Lecture notes: a nanobody against a DUF4242 domain-containing protein

The target is a DUF4242 domain-containing protein from an Alphaproteobacteria bacterium, and the chain shown may be only one domain of it. The binder is a nanobody, a single antibody domain that usually meets its target through three loops, CDR1, CDR2 and CDR3. Every structure and every outcome below was computed, not measured at the bench, so whether any of these designs really binds is unknown. Residues are numbered sequentially along each chain, not by an antibody scheme.

Target sequence: MHLTEKAITENFDLLFYLEGKNAAGEAIWCYVTVPPDEVEVFLEQSAQPGFRPAEFADIVASGTGEPTDQEKDRLEDELGLERGVL
Starting nanobody sequence: QVQLQESGGGLVQAGGSLRLSCTVSGRTDSLNGVGWFRQAAGKGREFVAAMHWALEDTYHTDSVKGRFTISKDSAKNTMYLQMNSLKPEDTAVYYCAHNQRVRKLLKGDEYDNWGQGTQVTVSS

Folding the sequences together gives this model.
Amino acid sequence: MHLTEKAITENFDLLFYLEGKNAAGEAIWCYVTVPPDEVEVFLEQSAQPGFRPAEFADIVASGTGEPTDQEKDRLEDELGLERGVL
Amino acid sequence: QVQLQESGGGLVQAGGSLRLSCTVSGRTDSLNGVGWFRQAAGKGREFVAAMHWALEDTYHTDSVKGRFTISKDSAKNTMYLQMNSLKPEDTAVYYCAHNQRVRKLLKGDEYDNWGQGTQVTVSS
Repeated sequence: MHLTEKAITENFDLLFYLEGKNAAGEAIWCYVTVPPDEVEVFLEQSAQPGFRPAEFADIVASGTGEPTDQEKDRLEDELGLERGVL
Repeated sequence: QVQLQESGGGLVQAGGSLRLSCTVSGRTDSLNGVGWFRQAAGKGREFVAAMHWALEDTYHTDSVKGRFTISKDSAKNTMYLQMNSLKPEDTAVYYCAHNQRVRKLLKGDEYDNWGQGTQVTVSS
């Protein structure tokens, strides 16, 4: 999976954006939050074969293809981020 | 906004098989985690299996590993629980459930929407 750091949430978790493919070969995306004291382990594990994001992070949104503006807006509101950050 | 409807429960002999279905309606682009839970008479509700809808990773409780398989058919907005090698101890009401938070798929209090349940009875 390809990983990008996006933001720090209002409760100081780090928000990452992940892209990859599911078992059916469909493009997938997810946004995950990781507590600060777990970020080092998360990043280390994210580089390993067979990485499963939910074992190391909270998946707060996911889907196939690309996230829509509506999905991003909803996530920004839920996480206390400024509009348009994602 | 997600509604869940179970089907496929019934009476089956020990060692037999059964497939439960859970049809999901509403906003399927907001699905993250789906799962099956069960409640035997006089007991608390327990986790059985779960799946991330988009990622397709699956999780099963130890007592059903190798016997039960969670899966989906995205075209039908349906998830399944294939139950093989059934034991009398599997007798319970089975519930399907949905949440947006997927890290805690094993905990029922993380699920926002629930089906009404379907009875599975395994006779010896």

The site on the target mixed several kinds of surface. Strand residues I28, C30, I59 and V60 offered greasy side chains, and S62 and G63 lay on the same strand as I59. Around them were charges: R52 and R74 were positive, while E38, D58, E71 and E78 were negative. In the starting model, CDR2 of the binder covered I28 and C30 with L55 and reached R52 with D57, T58 and Y59. CDR3 ran beside the target's I59, where V102 paired backbone to backbone, and R103 formed salt bridges with E38 and D58. In CDR1, N32 hydrogen-bonded to S62. Each candidate below was compared with the reference, meaning the best design so far.

The first candidate carried V to L at position 34 and Y to K at position 59. Where these were made, this binder's predicted affinity slipped, and the starting design remained the reference. V34, in CDR1, had no lasting contact with the target, while Y59, in CDR2, lay against the target's R52. The model could not place the new side chains dependably, so the contacts do not settle which substitution did the harm.

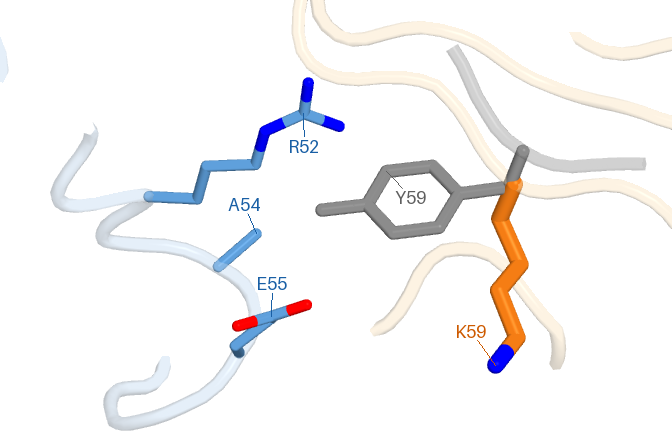
Close-up of Y to K at position 59, with the old side chain gray, the new one orange, and the target's R52, A54 and E55 blue. The close-ups each come from a single predicted structure, whose polar contacts are dashed; the text follows the consensus of the predictions, so the two can differ.

The next candidate combined R to Y at position 27 with L to V at position 55. When these were introduced, the complex with the target was predicted to be weaker, and the reference stood. R27, in CDR1, had been near the target's R74, a meeting of like charges. L55, in CDR2, had covered the target's I28, C30 and P53. No reliable pose came back, but valine is smaller than leucine and may have filled that greasy patch less well.

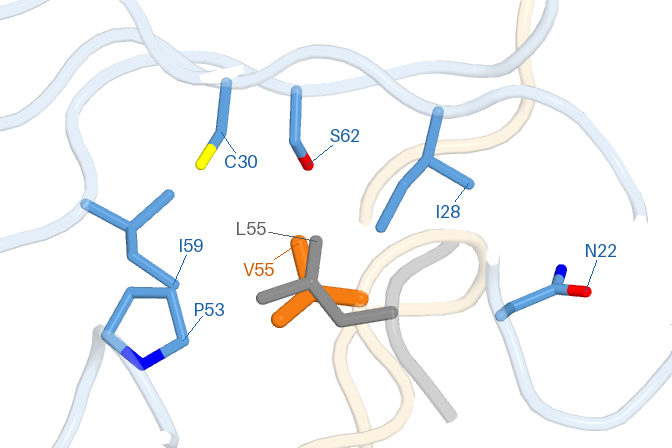
Close-up of L to V at position 55, near the target's I28, C30, P53 and I59.

Then came D to N at position 29 with T to A at position 58. Predicted binding of the target by this binder deteriorated, and the reference was kept. D29, in CDR1, only brushed the target's E71. T58, in CDR2, hydrogen-bonded to the target's R52 through its backbone, which alanine also possesses. The contacts therefore do not explain the loss, and the new pose was too uncertain to help.

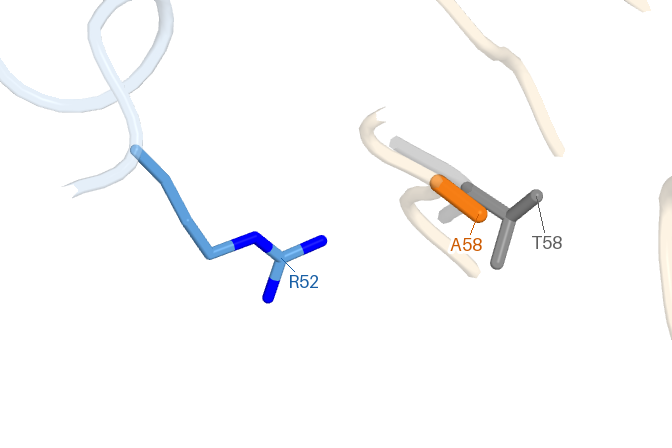
Close-up of T to A at position 58, beside the target's R52.

Positions 27 and 55 came up again, this time as R to G at 27 and L to G at 55. Scored by computation, this candidate drew a strongly detrimental verdict, and the reference did not move. R27 had sat near the like-charged R74 of the target, and L55 on its greasy I28, C30 and P53. Glycine has no side chain to cover such a patch, which is a likely part of the loss, though the two substitutions were not separated and the pose was unreliable.

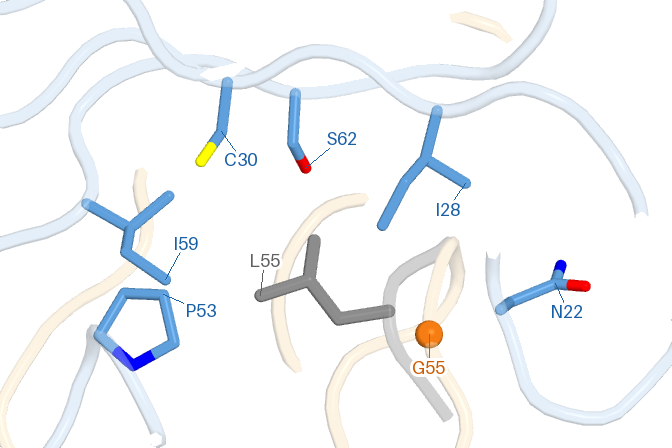
Close-up of L to G at position 55, the variant laid onto the earlier design's pose, with the target's I28, C30, P53 and I59.

The following candidate had H to N at position 52 and Y to F at position 111. Computationally, it bound far more favorably than the running best, and it became the new reference. H52, in CDR2, had rested against the target's I59; N52 hydrogen-bonded to the target's S62 instead. Position 111, in CDR3, had no lasting contact before or after. Elsewhere, the side chain of N32 gained a hydrogen bond to the backbone of the target's I59, Y59 reached A54, and K104 formed a salt bridge with E38. A plausible reading is that a small, polar amide suited the serine, but the pair was tested together.

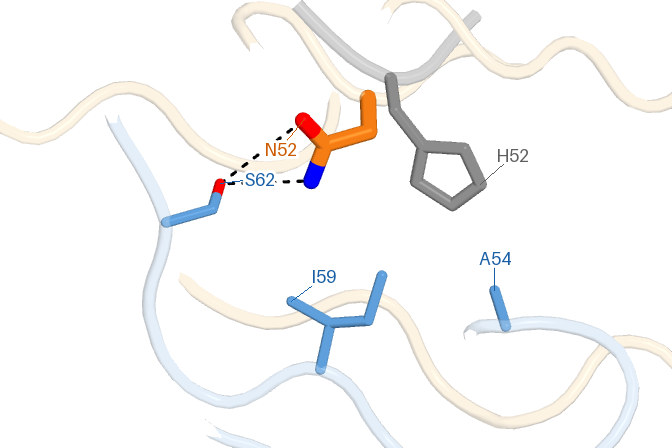
Close-up of H to N at position 52, with the target's A54, I59 and S62.

On this new reference, a candidate carried Y to K at position 59, Q to K at position 100 and E to S at position 110. Where these were made, the binder's predicted affinity slipped badly, and the reference was retained. Y59 had touched the target's R52 and A54. Q100, in CDR3, lay loosely near I59, V60, R74 and E78, and E110 had no lasting contact. A lysine at 100 would have met both a like charge and an opposite one, so the contacts give no clear reason, and the pose could not be trusted.

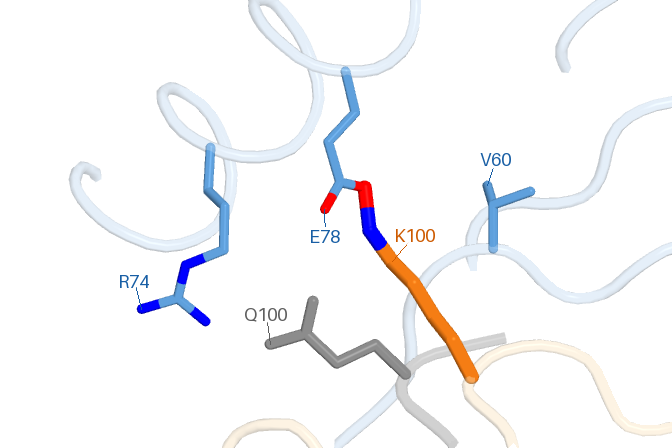
Close-up of Q to K at position 100, near the target's V60, R74 and E78.

Y to K at position 59 was then paired with N to V at position 32. When both were introduced, the complex was predicted to be much weaker, leaving the reference in place. N32 had hydrogen-bonded to S62 and to the backbone of I59 on the target, and had touched A61. Y59 had lain against R52 and A54. Valine's side chain cannot hydrogen-bond, so it probably gave up what asparagine supplied, although no dependable pose showed this and position 59 had changed as well.

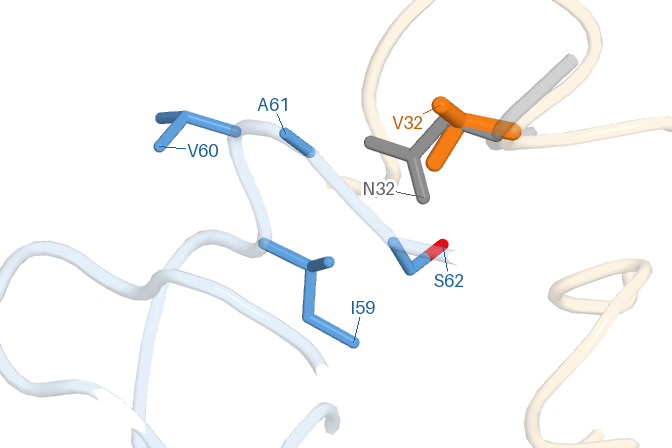
Close-up of N to V at position 32, with the target's I59, V60, A61 and S62.

Next were A to L at position 54 and V to R at position 102. Predicted binding of the target deteriorated sharply, and the reference was unchanged. A54, in CDR2, fitted against the target's G63 and hydrogen-bonded to N22 through its backbone. V102, in CDR3, touched I59 and paired with it backbone to backbone. Leucine may have been too bulky for the space beside G63, but the new pose was unclear and the arginine may have contributed.

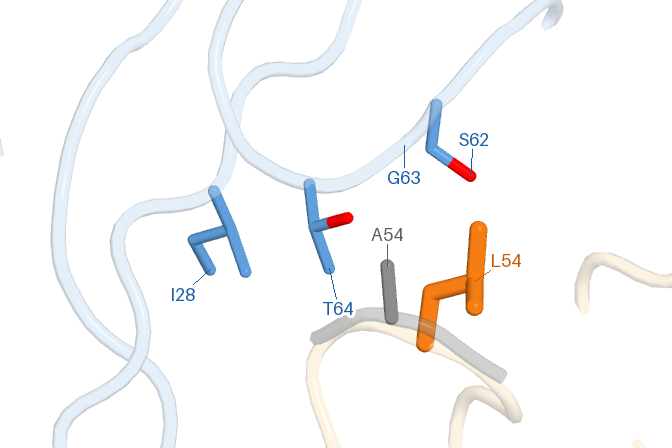
Close-up of A to L at position 54, near the target's I28, S62, G63 and T64.

Another candidate had L to G at position 55 and T to I at position 58. Scored by computation, it was judged heavily detrimental, and the reference held. L55 had covered the target's I28, C30 and P53, and T58 had made its backbone hydrogen bond to R52. Glycine would again have left the greasy patch bare, the likelier cause here, since isoleucine still has a backbone to offer. The model settled on no firm pose that could confirm it.

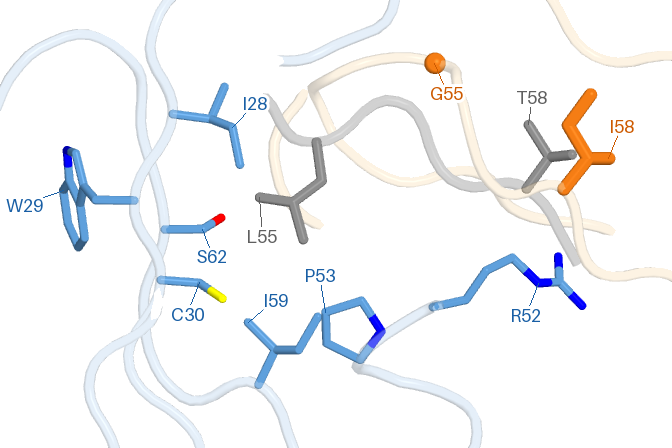
Close-up of L to G at position 55 and T to I at position 58, the variant laid onto the earlier design's pose, with the target's I28, C30, R52 and P53.

Three substitutions then arrived together: S to N at position 30, Y to K at position 59 and V to Y at position 102. Computationally, this binder bound more favorably than the running best, a plain improvement, and it became the reference. N30, in CDR1, hydrogen-bonded to the target's E71, where S30 had only grazed R74. K59 kept touching A54 and bonded to its backbone, but left R52, with which D57 now formed a salt bridge. Y102 kept its backbone pairing with I59 and added contact with A54. The backbone bond from A54 of the binder to N22 was lost, as was L55's contact with P53. The larger aromatic at 102 may have covered more surface, but nothing isolates it, and K59 had appeared in weaker candidates before.

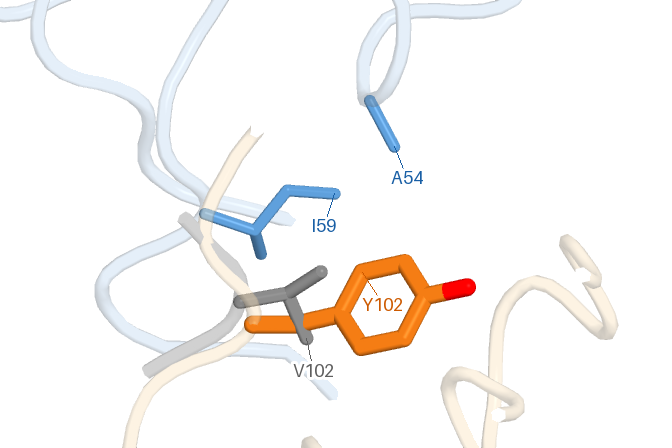
Close-up of V to Y at position 102, with the target's A54 and I59.

Against this reference, a candidate carried A to F at position 54 and L to H at position 55. Where these were made, predicted affinity slipped by a large margin, and the reference remained. A54 had nestled against the target's S62 and G63, while L55 had covered I28, C30 and I59. A bulky ring at 54 and a more polar one at 55 both look unsuited to those neighbors, though the pose was too uncertain to apportion the damage.

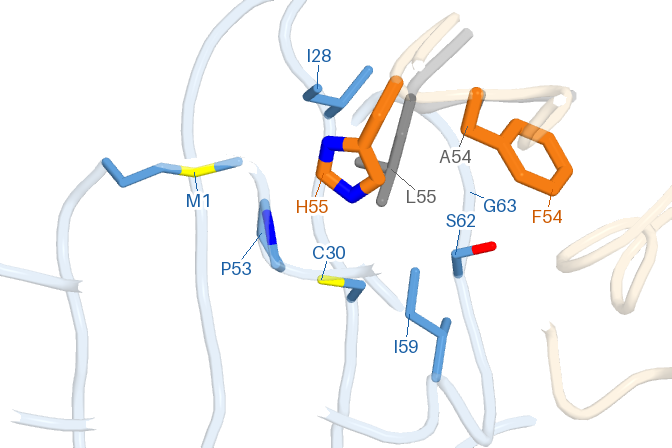
Close-up of A to F at position 54 and L to H at position 55, with the target's I28, C30, I59, S62 and G63.

The next set was N to L at position 52, D to Q at position 57 and R to L at position 101. When these were introduced, the complex was predicted to be far weaker, and the reference was kept. N52 had hydrogen-bonded to the target's S62, D57 had formed a salt bridge with R52, and R101, in CDR3, had formed one with E78 while touching V60. Each replacement lacked the polar group or charge behind its contact, a probable cause overall, but the model gave no firm pose and the three cannot be ranked.

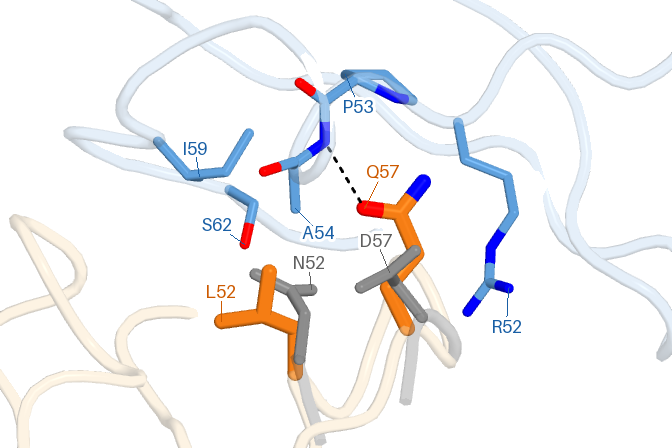
Close-up of N to L at position 52 and D to Q at position 57, with the target's R52, A54, I59 and S62.

Two neighbors in CDR3 were changed next, L to I at position 105 and L to I at position 106. Predicted binding of the target improved plainly, and this candidate became the reference. Neither position had a lasting contact with the target, before or after, and no other contact changed notably. The interface therefore does not explain the gain. Isoleucine branches closer to the backbone than leucine, so an effect on the loop itself is possible, but that is conjecture.

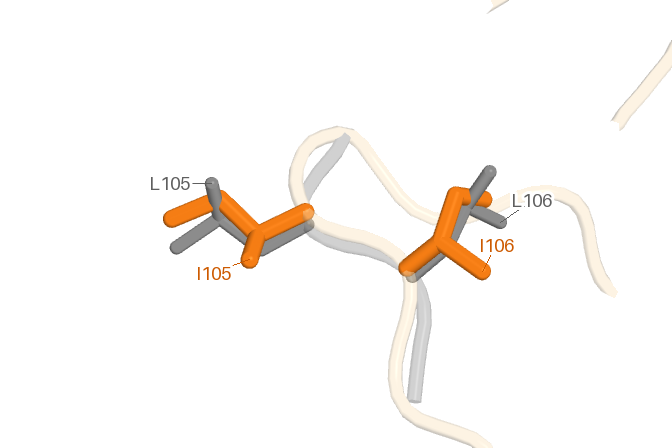
Close-up of L to I at positions 105 and 106, where no target residue is close enough to be drawn.

A candidate with K to Y at position 59 and Y to R at position 102 followed. Scored by computation, it was found strongly detrimental, and the reference stayed. Y59 returned to the target's R52 and kept touching A54, but the lysine's bond to the A54 backbone was gone. R102 kept the backbone pairing with I59 yet lost the side-chain contacts with I59 and A54. D57 also lost its salt bridge with R52. Losing the aromatic surface at 102 probably hurt, though position 59 changed with it.

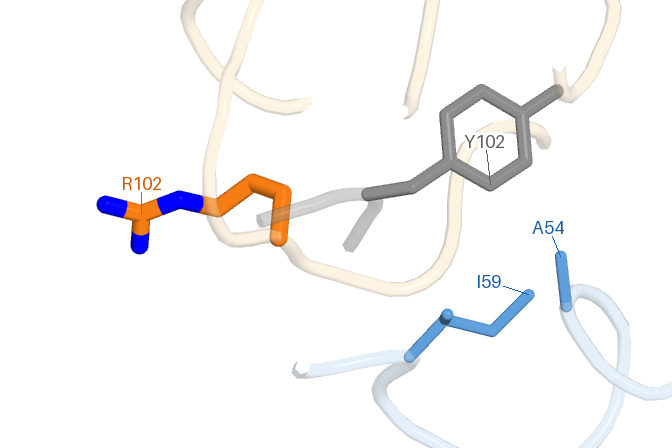
Close-up of Y to R at position 102, with the target's A54 and I59.

The next candidate had N to H at position 52, which restored the starting residue, and D to V at position 57. Computationally, it bound far less favorably than the running best, so the reference carried on. N52 had hydrogen-bonded to the target's S62, and D57 had paired with R52 while touching A54. Valine has no charge to offer the arginine, a likely weakness, but the pose was unreliable and the histidine may have cost something too.

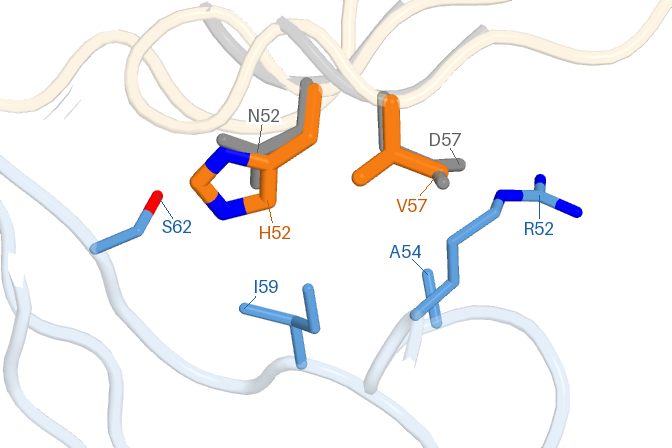
Close-up of N to H at position 52 and D to V at position 57, the variant laid onto the earlier design's pose, with the target's R52, A54, I59 and S62.

T to V at position 58 and K to W at position 104 were tried together. Where these were made, predicted affinity slipped severely, and the reference was retained. K104, in CDR3, had formed a salt bridge with the target's E38, touched E55 and F56, and hydrogen-bonded to D58 through its backbone; W104 held no lasting contact. V58 only grazed R52, where T58 had made a backbone bond. The whole binder also moved on the target. Tryptophan carries no charge to pair with E38, which may have loosened CDR3.

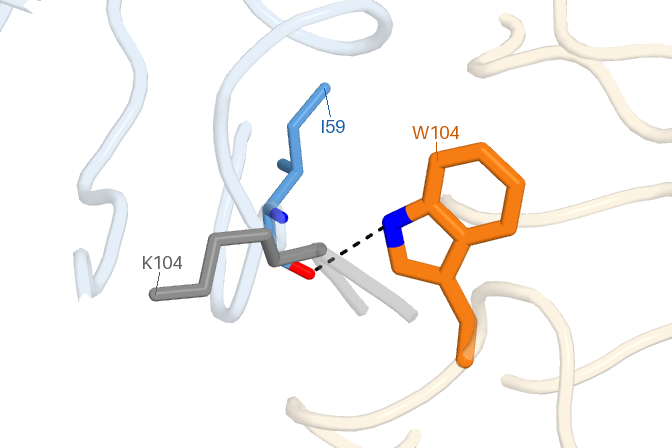
Close-up of K to W at position 104, the old binder laid onto the new pose, with the target's I59.

Another pair was N to G at position 52 and R to M at position 103. When these were introduced, the complex was predicted to be much weaker, and the reference stood. N52 had bonded to the target's S62, and R103, in CDR3, had formed a salt bridge with D58; neither replacement kept a lasting contact. The binder shifted, and N32 lost its hydrogen bonds to I59 and S62. New contacts, including one from S74 of the binder to E26, did not make up for this in the prediction. Methionine's lack of charge beside D58 is a reasonable partial explanation.

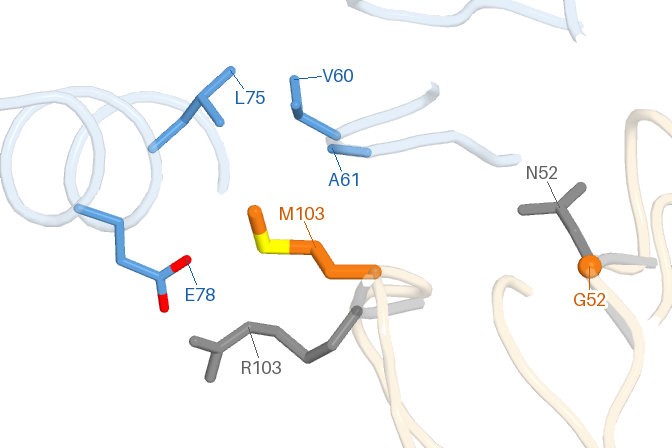
Close-up of N to G at position 52 and R to M at position 103, the old binder laid onto the new pose, with the target's V60, A61, L75 and E78.

Three changes came next: N to S at position 30, A to V at position 54 and K to Y at position 59, the first and last restoring starting residues. Predicted binding of the target deteriorated greatly, and the reference did not change. N30 by now only skimmed the target's surface near E71 and R74, A54 lay against S62 and G63, and K59 bonded to the backbone of A54. Even valine's modest extra bulk at 54 may have been unwelcome, but no firm pose emerged and the three were not separated.

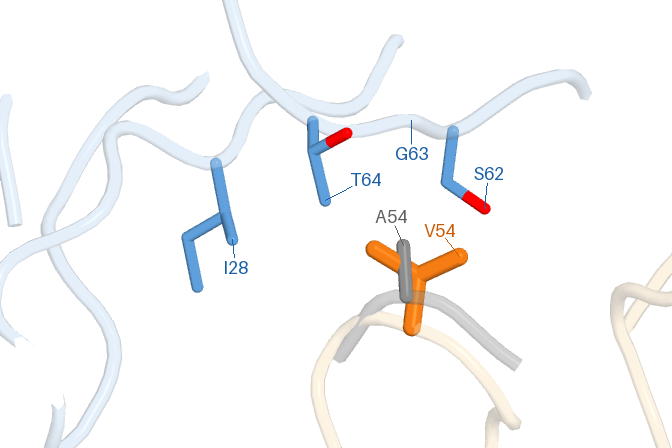
Close-up of A to V at position 54, with the target's I28, S62, G63 and T64.

The last candidate carried N to H at position 32 and K to I at position 104. Scored by computation, it was judged severely detrimental, and the reference was kept. N32 had bonded to the target's S62 and to the backbone of I59, and K104 had paired with E38; neither new residue held a lasting contact. The binder shifted, costing N52 its bond to S62 and L55 its contact with I28. Isoleucine could not replace the lysine's charge, a likely part of the loss.

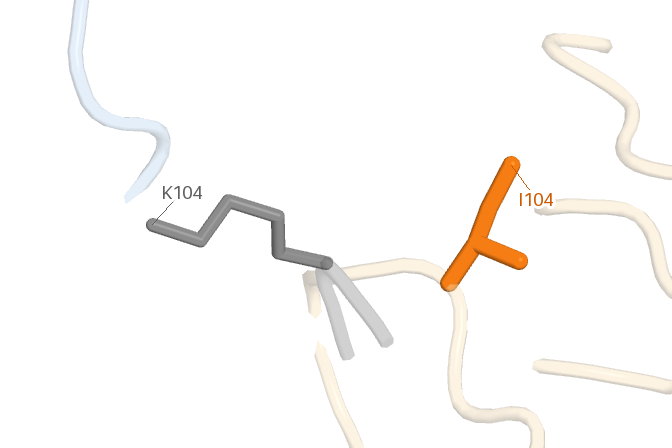
Close-up of K to I at position 104, the old binder laid onto the new pose, where no target residue is close enough to be drawn.

The best design overall was therefore the candidate with isoleucine at 105 and 106, which also carried N30, N52, K59, Y102 and F111 from the earlier gains. It was predicted to bind far better than the starting design.

Final nanobody sequence: QVQLQESGGGLVQAGGSLRLSCTVSGRTDNLNGVGWFRQAAGKGREFVAAMNWALEDTKHTDSVKGRFTISKDSAKNTMYLQMNSLKPEDTAVYYCAHNQRYRKIIKGDEFDNWGQGTQVTVSS

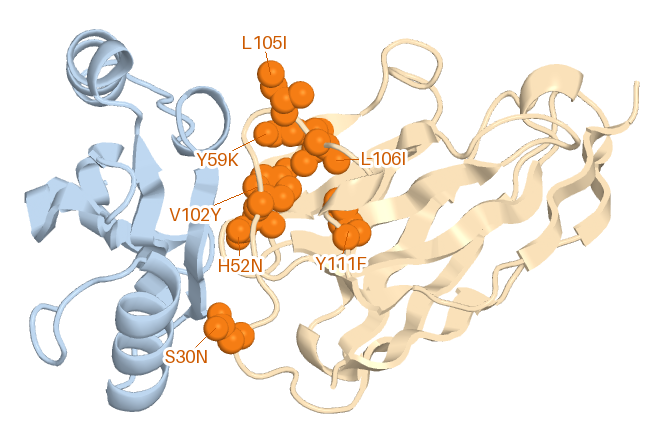
The whole final complex, with the target pale blue, the binder pale orange, and the side chains that differ from the start shown as orange spheres.

What does this target want from a binder? On the strand running through I59 and S62, the predictions favored small amides: N32 and N52, both bonding to S62. Valine or histidine at 32, and histidine, leucine or glycine at 52, all appeared in weaker candidates. Beside S62 and G63, they favored alanine at 54 over valine, leucine or phenylalanine. Over I28 and C30, they favored leucine at 55; valine, glycine and histidine all fared worse.

Charge mattered around the edges. The predictions favored a negative D57 facing R52, and positive R101, R103 and K104 near the target's acidic residues; the uncharged replacements tried there all came in losing sets. At 102, tyrosine came with a gain and arginine with losses, while the backbone pairing with I59 could survive either.

Other positions call for caution. Lysine at 59 belonged to both winning and losing sets, so its value seems to depend on its companions or to be small. T58 met R52 through its backbone, yet every set that changed it did worse. The isoleucines at 105 and 106 helped without touching the target. Nearly all these substitutions were tested in company, so each lesson is a lean, not a proof. What the predictions favor avoiding is bulk at 54, a bare or polar residue at 55, and the loss of charge or amide groups where the target offers a partner.